The chemical problem at this site is how to cover a small nonpolar patch surrounded by arginines. The target, a bacterial winged helix-turn-helix transcriptional regulator, presents a helix face rich in alanines, and the flanking helices, strands and loops carry long, flexible, positively charged side chains that are costly to take out of water.

Target sequence: MTDTTAPNAPSNGLSGGTNVGPRASWTFLTNHAHVLVCLAEEPDIRGRDIADRVGITERAAQAIIADLAAEGYITRTREGRRNRYEVHAAAPLRHELEHDTTVGELLVTLGRLAPLPPSTSR

Starting minibinder, 76 residues: PLSHEQLINIVLTRQLDPDGRPPSYEELSYMRYDDLDRIIDRLMALEDEPDADAAYAAVVADARAIAEERRRAAAQ

Predicted structure:
Amino acid sequence: MTDTTAPNAPSNGLSGGTNVGPRASWTFLTNHAHVLVCLAEEPDIRGRDIADRVGITERAAQAIIADLAAEGYITRTREGRRNRYEVHAAAPLRHELEHDTTVGELLVTLGRLAPLPPSTSR
Amino acid sequence: PLSHEQLINIVLTRQLDPDGRPPSYEELSYMRYDDLDRIIDRLMALEDEPDADAAYAAVVADARAIAEERRRAAAQ
Repeated sequence: MTDTTAPNAPSNGLSGGTNVGPRASWTFLTNHAHVLVCLAEEPDIRGRDIADRVGITERAAQAIIADLAAEGYITRTREGRRNRYEVHAAAPLRHELEHDTTVGELLVTLGRLAPLPPSTSR
Repeated sequence: PLSHEQLINIVLTRQLDPDGRPPSYEELSYMRYDDLDRIIDRLMALEDEPDADAAYAAVVADARAIAEERRRAAAQ
């Protein structure tokens, strides 16, 4: 969605990761991060809506959800017929270049999660 | 395209029913790619169904039965 307004992506090679074709562009974040954004914004989001917002197949979205759950980045529970997701904001990012940053810090930086009040830090 | 392992992990993540014996990774590894594909399609279709709990349980039970049959055949 926001990448369709890519006012900062003039050559359009930057916008292709979600909108222009299979290999025309790239994005700064992987689709695992994009799925985390979706789950943080809408904890009971359906897999098809994740796929549409990220620009991937429903099968790929489910595979990413499985990756995130297996590695402890989310917990999935079922409430009736719906999945509900909890994003583990304290979990460190996976790559060693990113390990000092948590999921929560990433999501705050992306404007998708309000900074939590510092309940323990002063 | 997804790998066989990725398809197994999708099924494992969708296991919500504590009442039955959920299949393990090893059990699901005996399923063929096409079997996993069809099971996953059924699981994803159930997100729209208003009374999906029984249908969901049936799909998972079918996957478990296929996996068990394949495991037994491989052990022979």

All structures and effects on binding described here were computed from modelled complexes, and none was measured. Each design was made from the best one so far, called the template, and compared with it.

## Design 1: L7F/I10M

In the binder's first helix, Leu7 only grazed target Arg59, while Ile10 rested against target Gln62 and Ala63. Replacing both ranked worse, and the starting design remained the template. The variant could not be placed reliably on the target, so there were no contacts to explain the loss or assign it to either substitution.

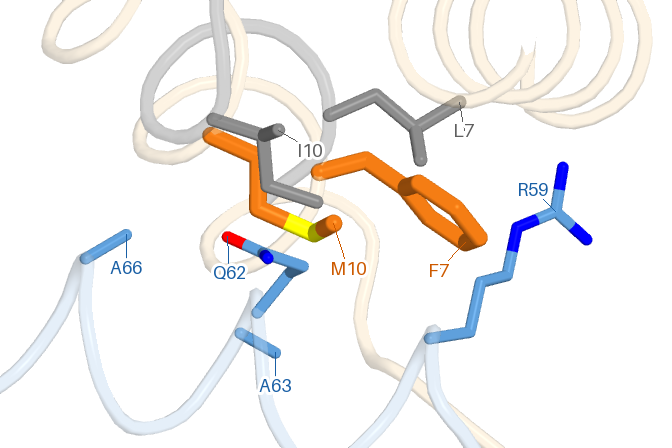
L7F/I10M near target Arg59, Gln62, Ala63 and Ala66, with old side chains in gray, new ones in orange and target residues in blue. Only one of the repeated predictions is pictured each time, with dashes for its possible hydrogen bonds; the discussion ignores those that don't recur across predictions.

## Design 2: T13Y

Binder Thr13, also in helix 1, touched target Ala66 and made a backbone hydrogen bond to target Arg76. Predicted affinity rose with tyrosine, and T13Y was carried forward. Tyr13 kept those contacts and extended across target Ala69 and Ala70, while binder Leu16 gained a backbone hydrogen bond to target Arg78. Alanines leave a shallow nonpolar surface, which a broad aromatic ring probably covered better than a short threonine could.

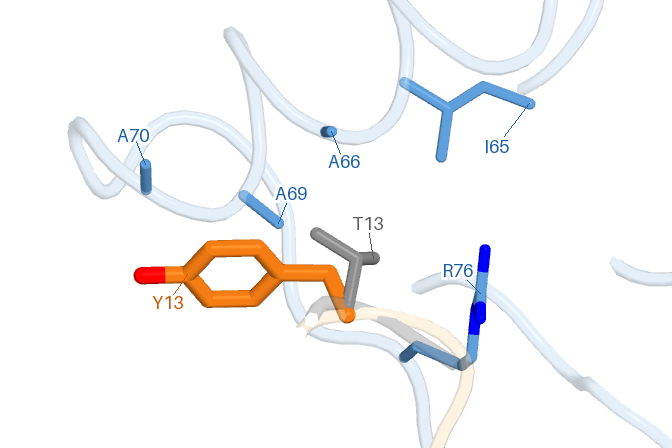
T13Y beside target Ile65, Ala66, Ala69, Ala70 and Arg76.

## Design 3: Q15Y/M44E

Binder Gln15 had only marginal contact with target Arg76 and Arg78, and Met44, in helix 3, lay against target Glu58 and Gln62. The pair was predicted to be beneficial and entered the template. Both new side chains hydrogen-bonded to Gln62, and Glu44 formed a salt bridge with target Arg59. Binder Arg14 also shifted, reaching target Ile65 and Tyr85 and losing a close approach to the like-charged Arg76. Better polar pairing may explain the gain, but neither substitution was tested alone.

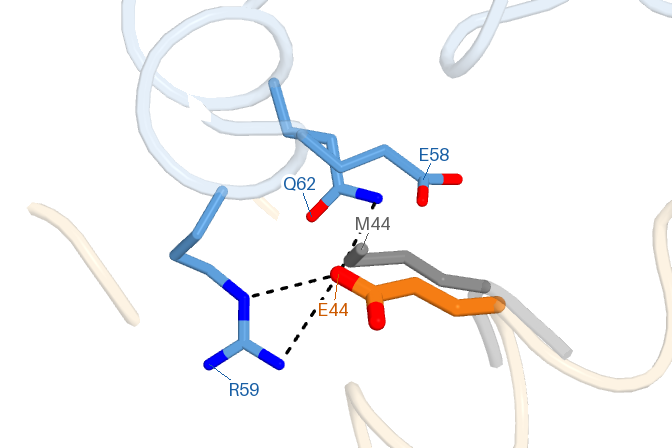
M44E with target Glu58, Arg59 and Gln62.

## Design 4: Y56F

Tyr56, in binder helix 4, leaned on target Arg78. Removing its hydroxyl was predicted to be neutral, and the template kept tyrosine. Phe56 only brushed Arg78, which suggests that neither the hydroxyl nor close packing there contributed much.

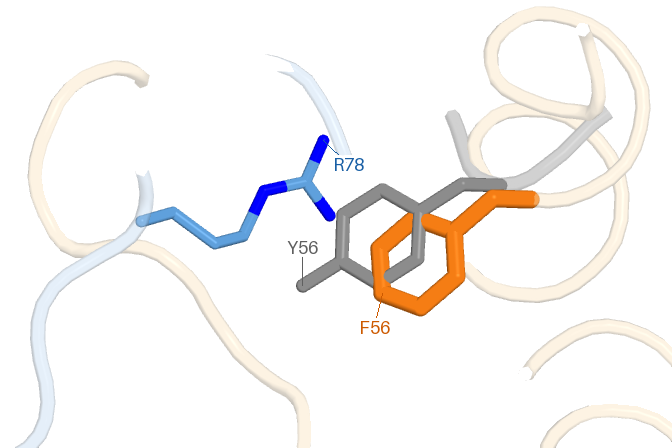
Y56F next to target Arg78.

## Design 5: I10M

This time binder Ile10, seated on target Gln62 and Ala63, was changed alone. The design ranked far worse and was dropped. Met10 spread further, adding target Arg59 and Ala66, but binder Tyr13 lost Ala66, and binder Arg14 lost its packing against target Ile65 and its backbone hydrogen bond to Arg76. The longer side chain probably crowded its neighbours off their sites, so a larger footprint for one residue came at the expense of the helix.

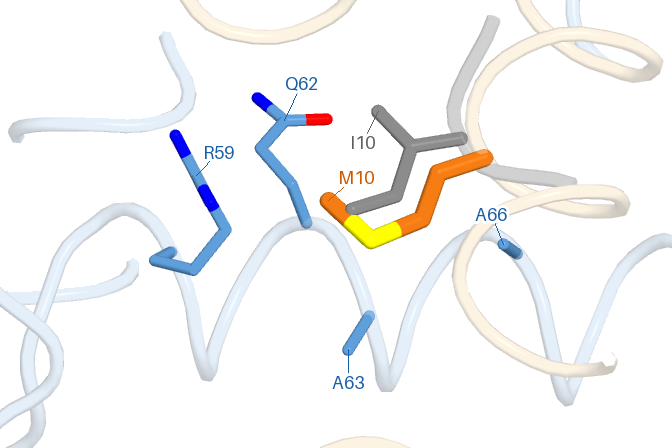
I10M among target Arg59, Gln62, Ala63 and Ala66.

## Design 6: E44R/D48K

In binder helix 3, Glu44 engaged target Arg59 and Gln62, and Asp48 formed salt bridges with target Arg46 and Arg48. Reversing both charges was predicted to destabilize the complex severely, so the acids stayed. No dependable binding arrangement emerged. Repulsion from the target's arginines is the likely cause, although the share of each substitution is unknown.

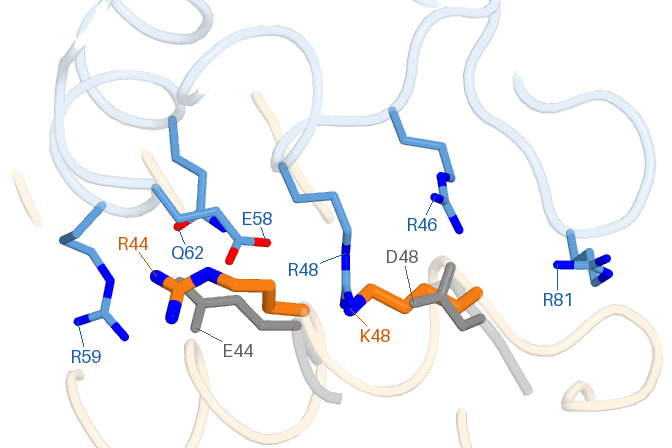
E44R/D48K laid onto the template's pose, near target Arg46, Arg48, Glu58, Arg59, Gln62 and Arg81.

## Design 7: E47R

In the template, Glu47 of helix 3 sat at the fringe of target Arg46, Gly47 and Arg81. Predicted affinity fell sharply with arginine, and the substitution was discarded. The modelling again gave no trustworthy placement. Charges act beyond touching distance, so even a peripheral arginine could have been repelled by this basic region.

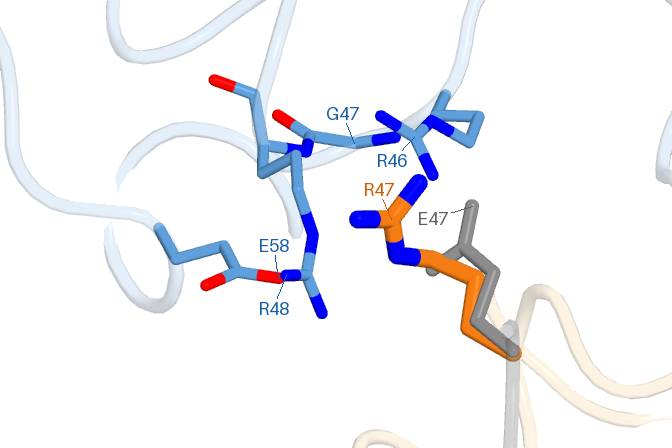
E47R laid onto the template's pose, with target Arg46, Gly47, Arg48 and Glu58.

## Design 8: D53G

Binder Asp53, in helix 4, formed a salt bridge with target Arg78. Glycine here was expected to hurt and was not kept. Gly53 made no lasting contact, and the salt bridge from binder Asp17 to Arg78 disappeared too. The lost charge pairing probably mattered, and glycine may also have loosened the helix.

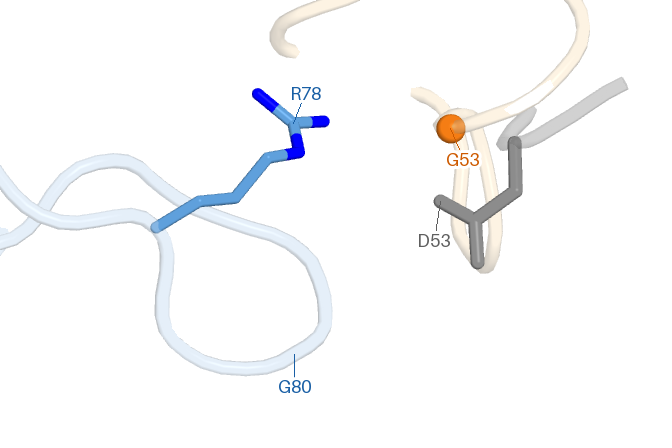
D53G near target Arg78 and Gly80.

## Design 9: L16H/E49Q

Both positions lie in binder loops: Leu16 made a backbone hydrogen bond to target Arg76, and Glu49 skimmed target Arg81. Together the substitutions ranked worse, leaving the template unchanged. His16 lay against target Arg78 and lacked the bond to Arg76, while Gln49 stayed peripheral. Binder Pro50 and Tyr56 gained contacts, but binder Arg14, Tyr15 and Asp17 lost theirs with target Ile65, Gln62 and Arg78, respectively. A disturbance at the end of helix 1 seems plausible, though removing a negative charge could also have contributed.

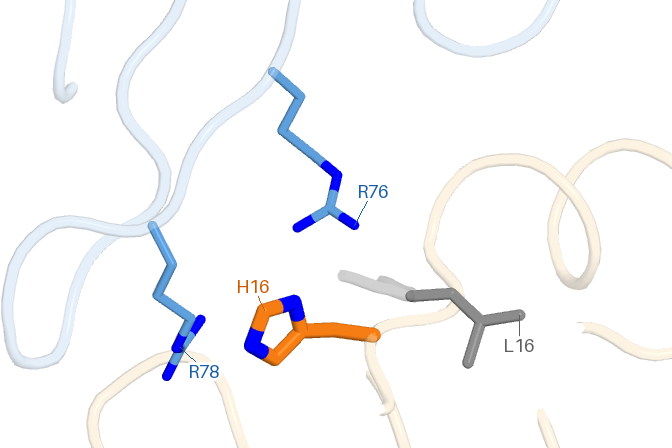
L16H with target Arg76 and Arg78.

## Design 10: E44Q

Binder Glu44 paired with target Arg59 and both touched and hydrogen-bonded to target Gln62. Swapping the acid for its amide left predicted affinity about the same, and glutamate was retained. Gln44 gave up the salt bridge but hydrogen-bonded to target Glu58 and Gln62. Apparently a negative charge was not essential here, perhaps because this position faces an acid as well as a base.

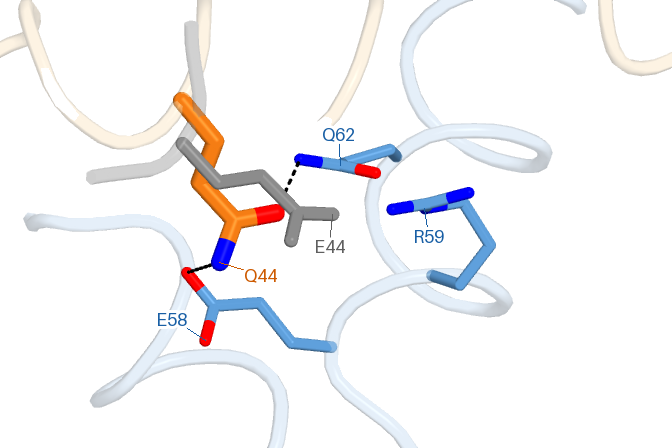
E44Q facing target Glu58, Arg59 and Gln62.

## Design 11: L2I/E47R

Leu2, in the binder's N-terminal loop, contacted target Arg59 and Ala63, while binder Glu47 lay just within reach of target Arg46, Gly47 and Arg81. The combination was predicted to be deleterious and was set aside. Ile2 added target Ala60, and Arg47 lay against Arg46 with its charge close to target Arg82. That fits the repulsion suspected in design 7. The smaller loss hints that L2I partly compensated, but it was never tried alone.

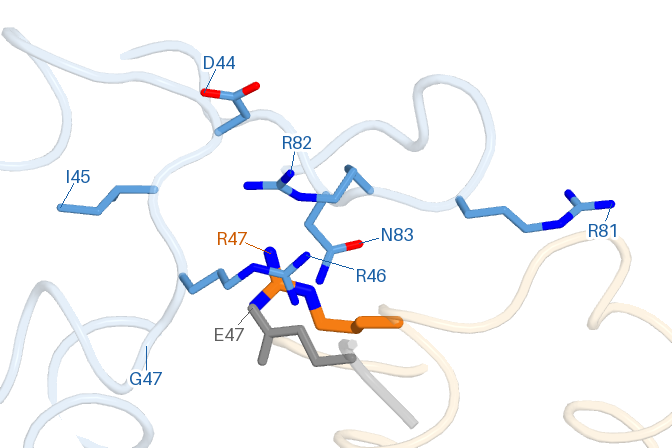
E47R among target residues including Arg46, Gly47, Arg81 and Arg82.

## Design 12: Y56K

Lysine replaced binder Tyr56, whose ring lay against target Arg78. This ranked worse, so tyrosine stayed. Lys56 brought a positive charge close to Arg78. Since phenylalanine had been tolerated, repulsion or loss of the ring is a likelier explanation than loss of the hydroxyl.

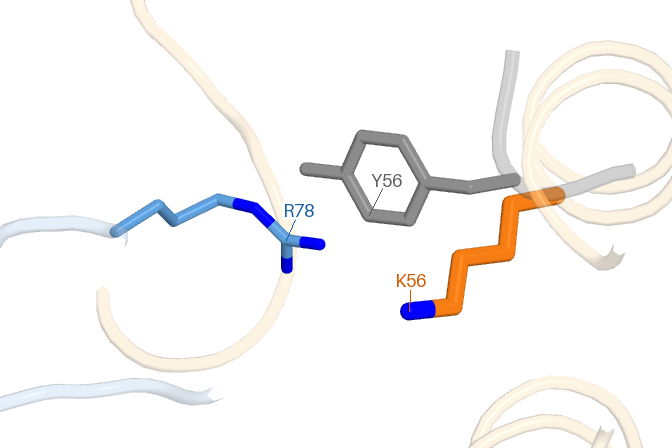
Y56K next to target Arg78.

## Design 13: A52G

Binder Ala52, in the loop before helix 4, had no persistent contact with the target. Glycine was predicted to stabilize the complex and joined the template. Gly52 made only glancing contact with target Arg81, too little to explain the gain. Glycine's wider range of backbone angles may have let the loop settle more comfortably.

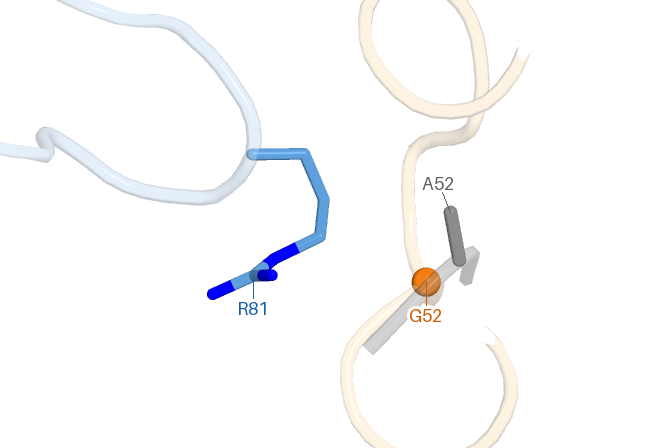
A52G near target Arg81.

## Design 14: R14L

Binder Arg14, in helix 1, lay across target Gln62 and Ile65, hydrogen-bonded to Tyr85, and made backbone hydrogen bonds to Arg76 and Asn83. The leucine variant ranked better and became the template. Leu14 lost the bond to Tyr85 but preserved the other contacts and added target Ala66. The site probably valued the nonpolar part of arginine, and leucine supplied such a surface without bringing a positive charge to a basic target.

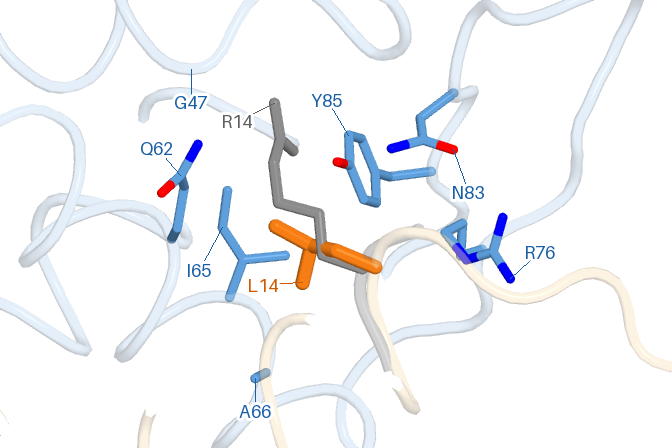
R14L with target residues including Gln62, Ile65, Ala66, Arg76, Asn83 and Tyr85.

## Design 15: I40V

Ile40, in binder helix 3, pressed against target Arg59. Shortening it by one methyl group caused a large fall in predicted affinity, and isoleucine was kept. Val40 still touched Arg59, so the local contact does not explain the result. Further away, binder Asp17, Leu46 and Asp53 all lost target Arg81, and binder Glu47 approached the like-charged target Glu58. Ile40 may help position helix 3, allowing a small change in volume to affect distant contacts.

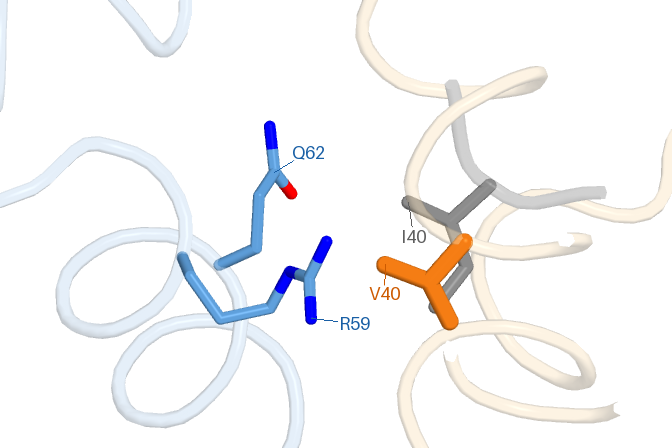
I40V beside target Arg59 and Gln62.

## Design 16: L16N/Y56W

Binder Leu16 held its backbone hydrogen bond to target Arg76, and in this template Tyr56 rested on target Arg81. Changing both was expected to hurt, and neither substitution was adopted. Asn16 scarcely reached Arg76, and Trp56 moved onto target Arg78. Binder Tyr15 lost its backbone bond to Arg78, and binder Asp17 and Leu46 lost Arg81. As in design 9, replacing Leu16 coincided with disrupted contacts nearby, but the bulkier tryptophan could equally be responsible.

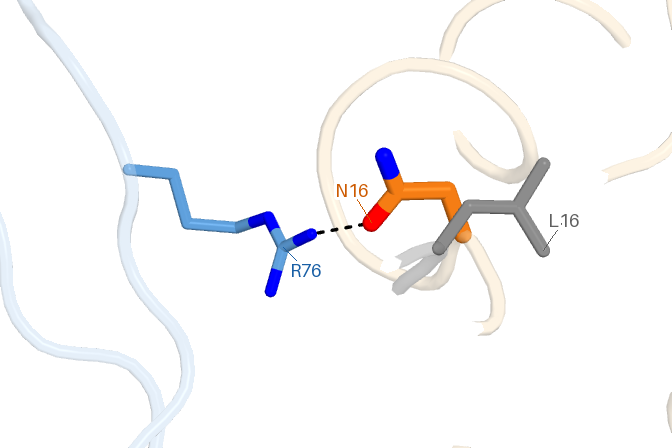
L16N near target Arg76.

## Design 17: Y13T/L14M

Binder Tyr13 covered target Ala66, Ala69 and Ala70, Leu14 covered target Gln62, Ile65 and Ala66, and both made backbone hydrogen bonds to the target's strands. The double substitution ranked far worse and was rejected. The binder shifted on the target, leaving Thr13 on Ala66 alone and Met14 against Gln62 and Arg76. Binder residues 13 to 16 lost their backbone bonds to the strands. Losing the ring probably contributed, given design 2, but the effect of methionine cannot be separated.

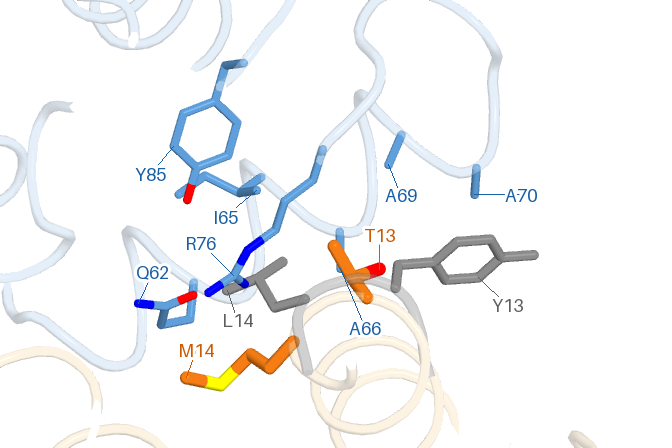
Y13T/L14M with target Gln62, Ile65, Ala66, Ala69, Ala70, Arg76 and Tyr85.

## What the predictions favor

Design 14 was the best overall. It carried T13Y/R14L/Q15Y/M44E/A52G, ranked far better than the start, and had a confidently modelled interface.

Final sequence: PLSHEQLINIVLYLYLDPDGRPPSYEELSYMRYDDLDRIIDRLEALEDEPDGDAAYAAVVADARAIAEERRRAAAQ

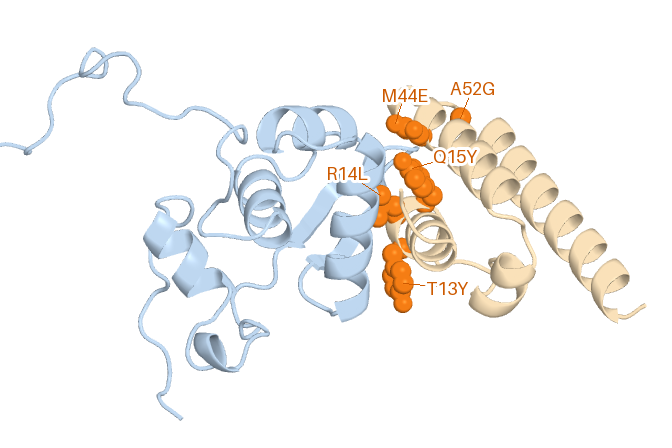
The final complex, with the target in pale blue, the binder in pale orange and side chains that differ from the start as orange spheres.

The predictions favored a closely fitted nonpolar face on binder helix 1: isoleucine at 10, tyrosine at 13 over the target's alanines, and leucine at 14 against target Ile65 and Ala66. Binder residues 13 to 16 also tied the backbone to the target's strands, with Tyr15 hydrogen-bonding to target Gln62. Isoleucine was strongly preferred to valine at binder position 40, and glycine to alanine at 52.

Around that centre, the favored binder met the target's arginines with acids: Asp37 and Asp41 (never varied) at Arg59, Asp48 at Arg46 and Arg48, and Asp17 and Asp53 around Arg78 and Arg81. Binder position 44 accepted glutamate or glutamine, and 56 accepted tyrosine or phenylalanine. The predictions argued against adding positive charge near these arginines, even at the fringe, against removing Asp53, and against substitutions that gained a local contact while displacing the end of helix 1.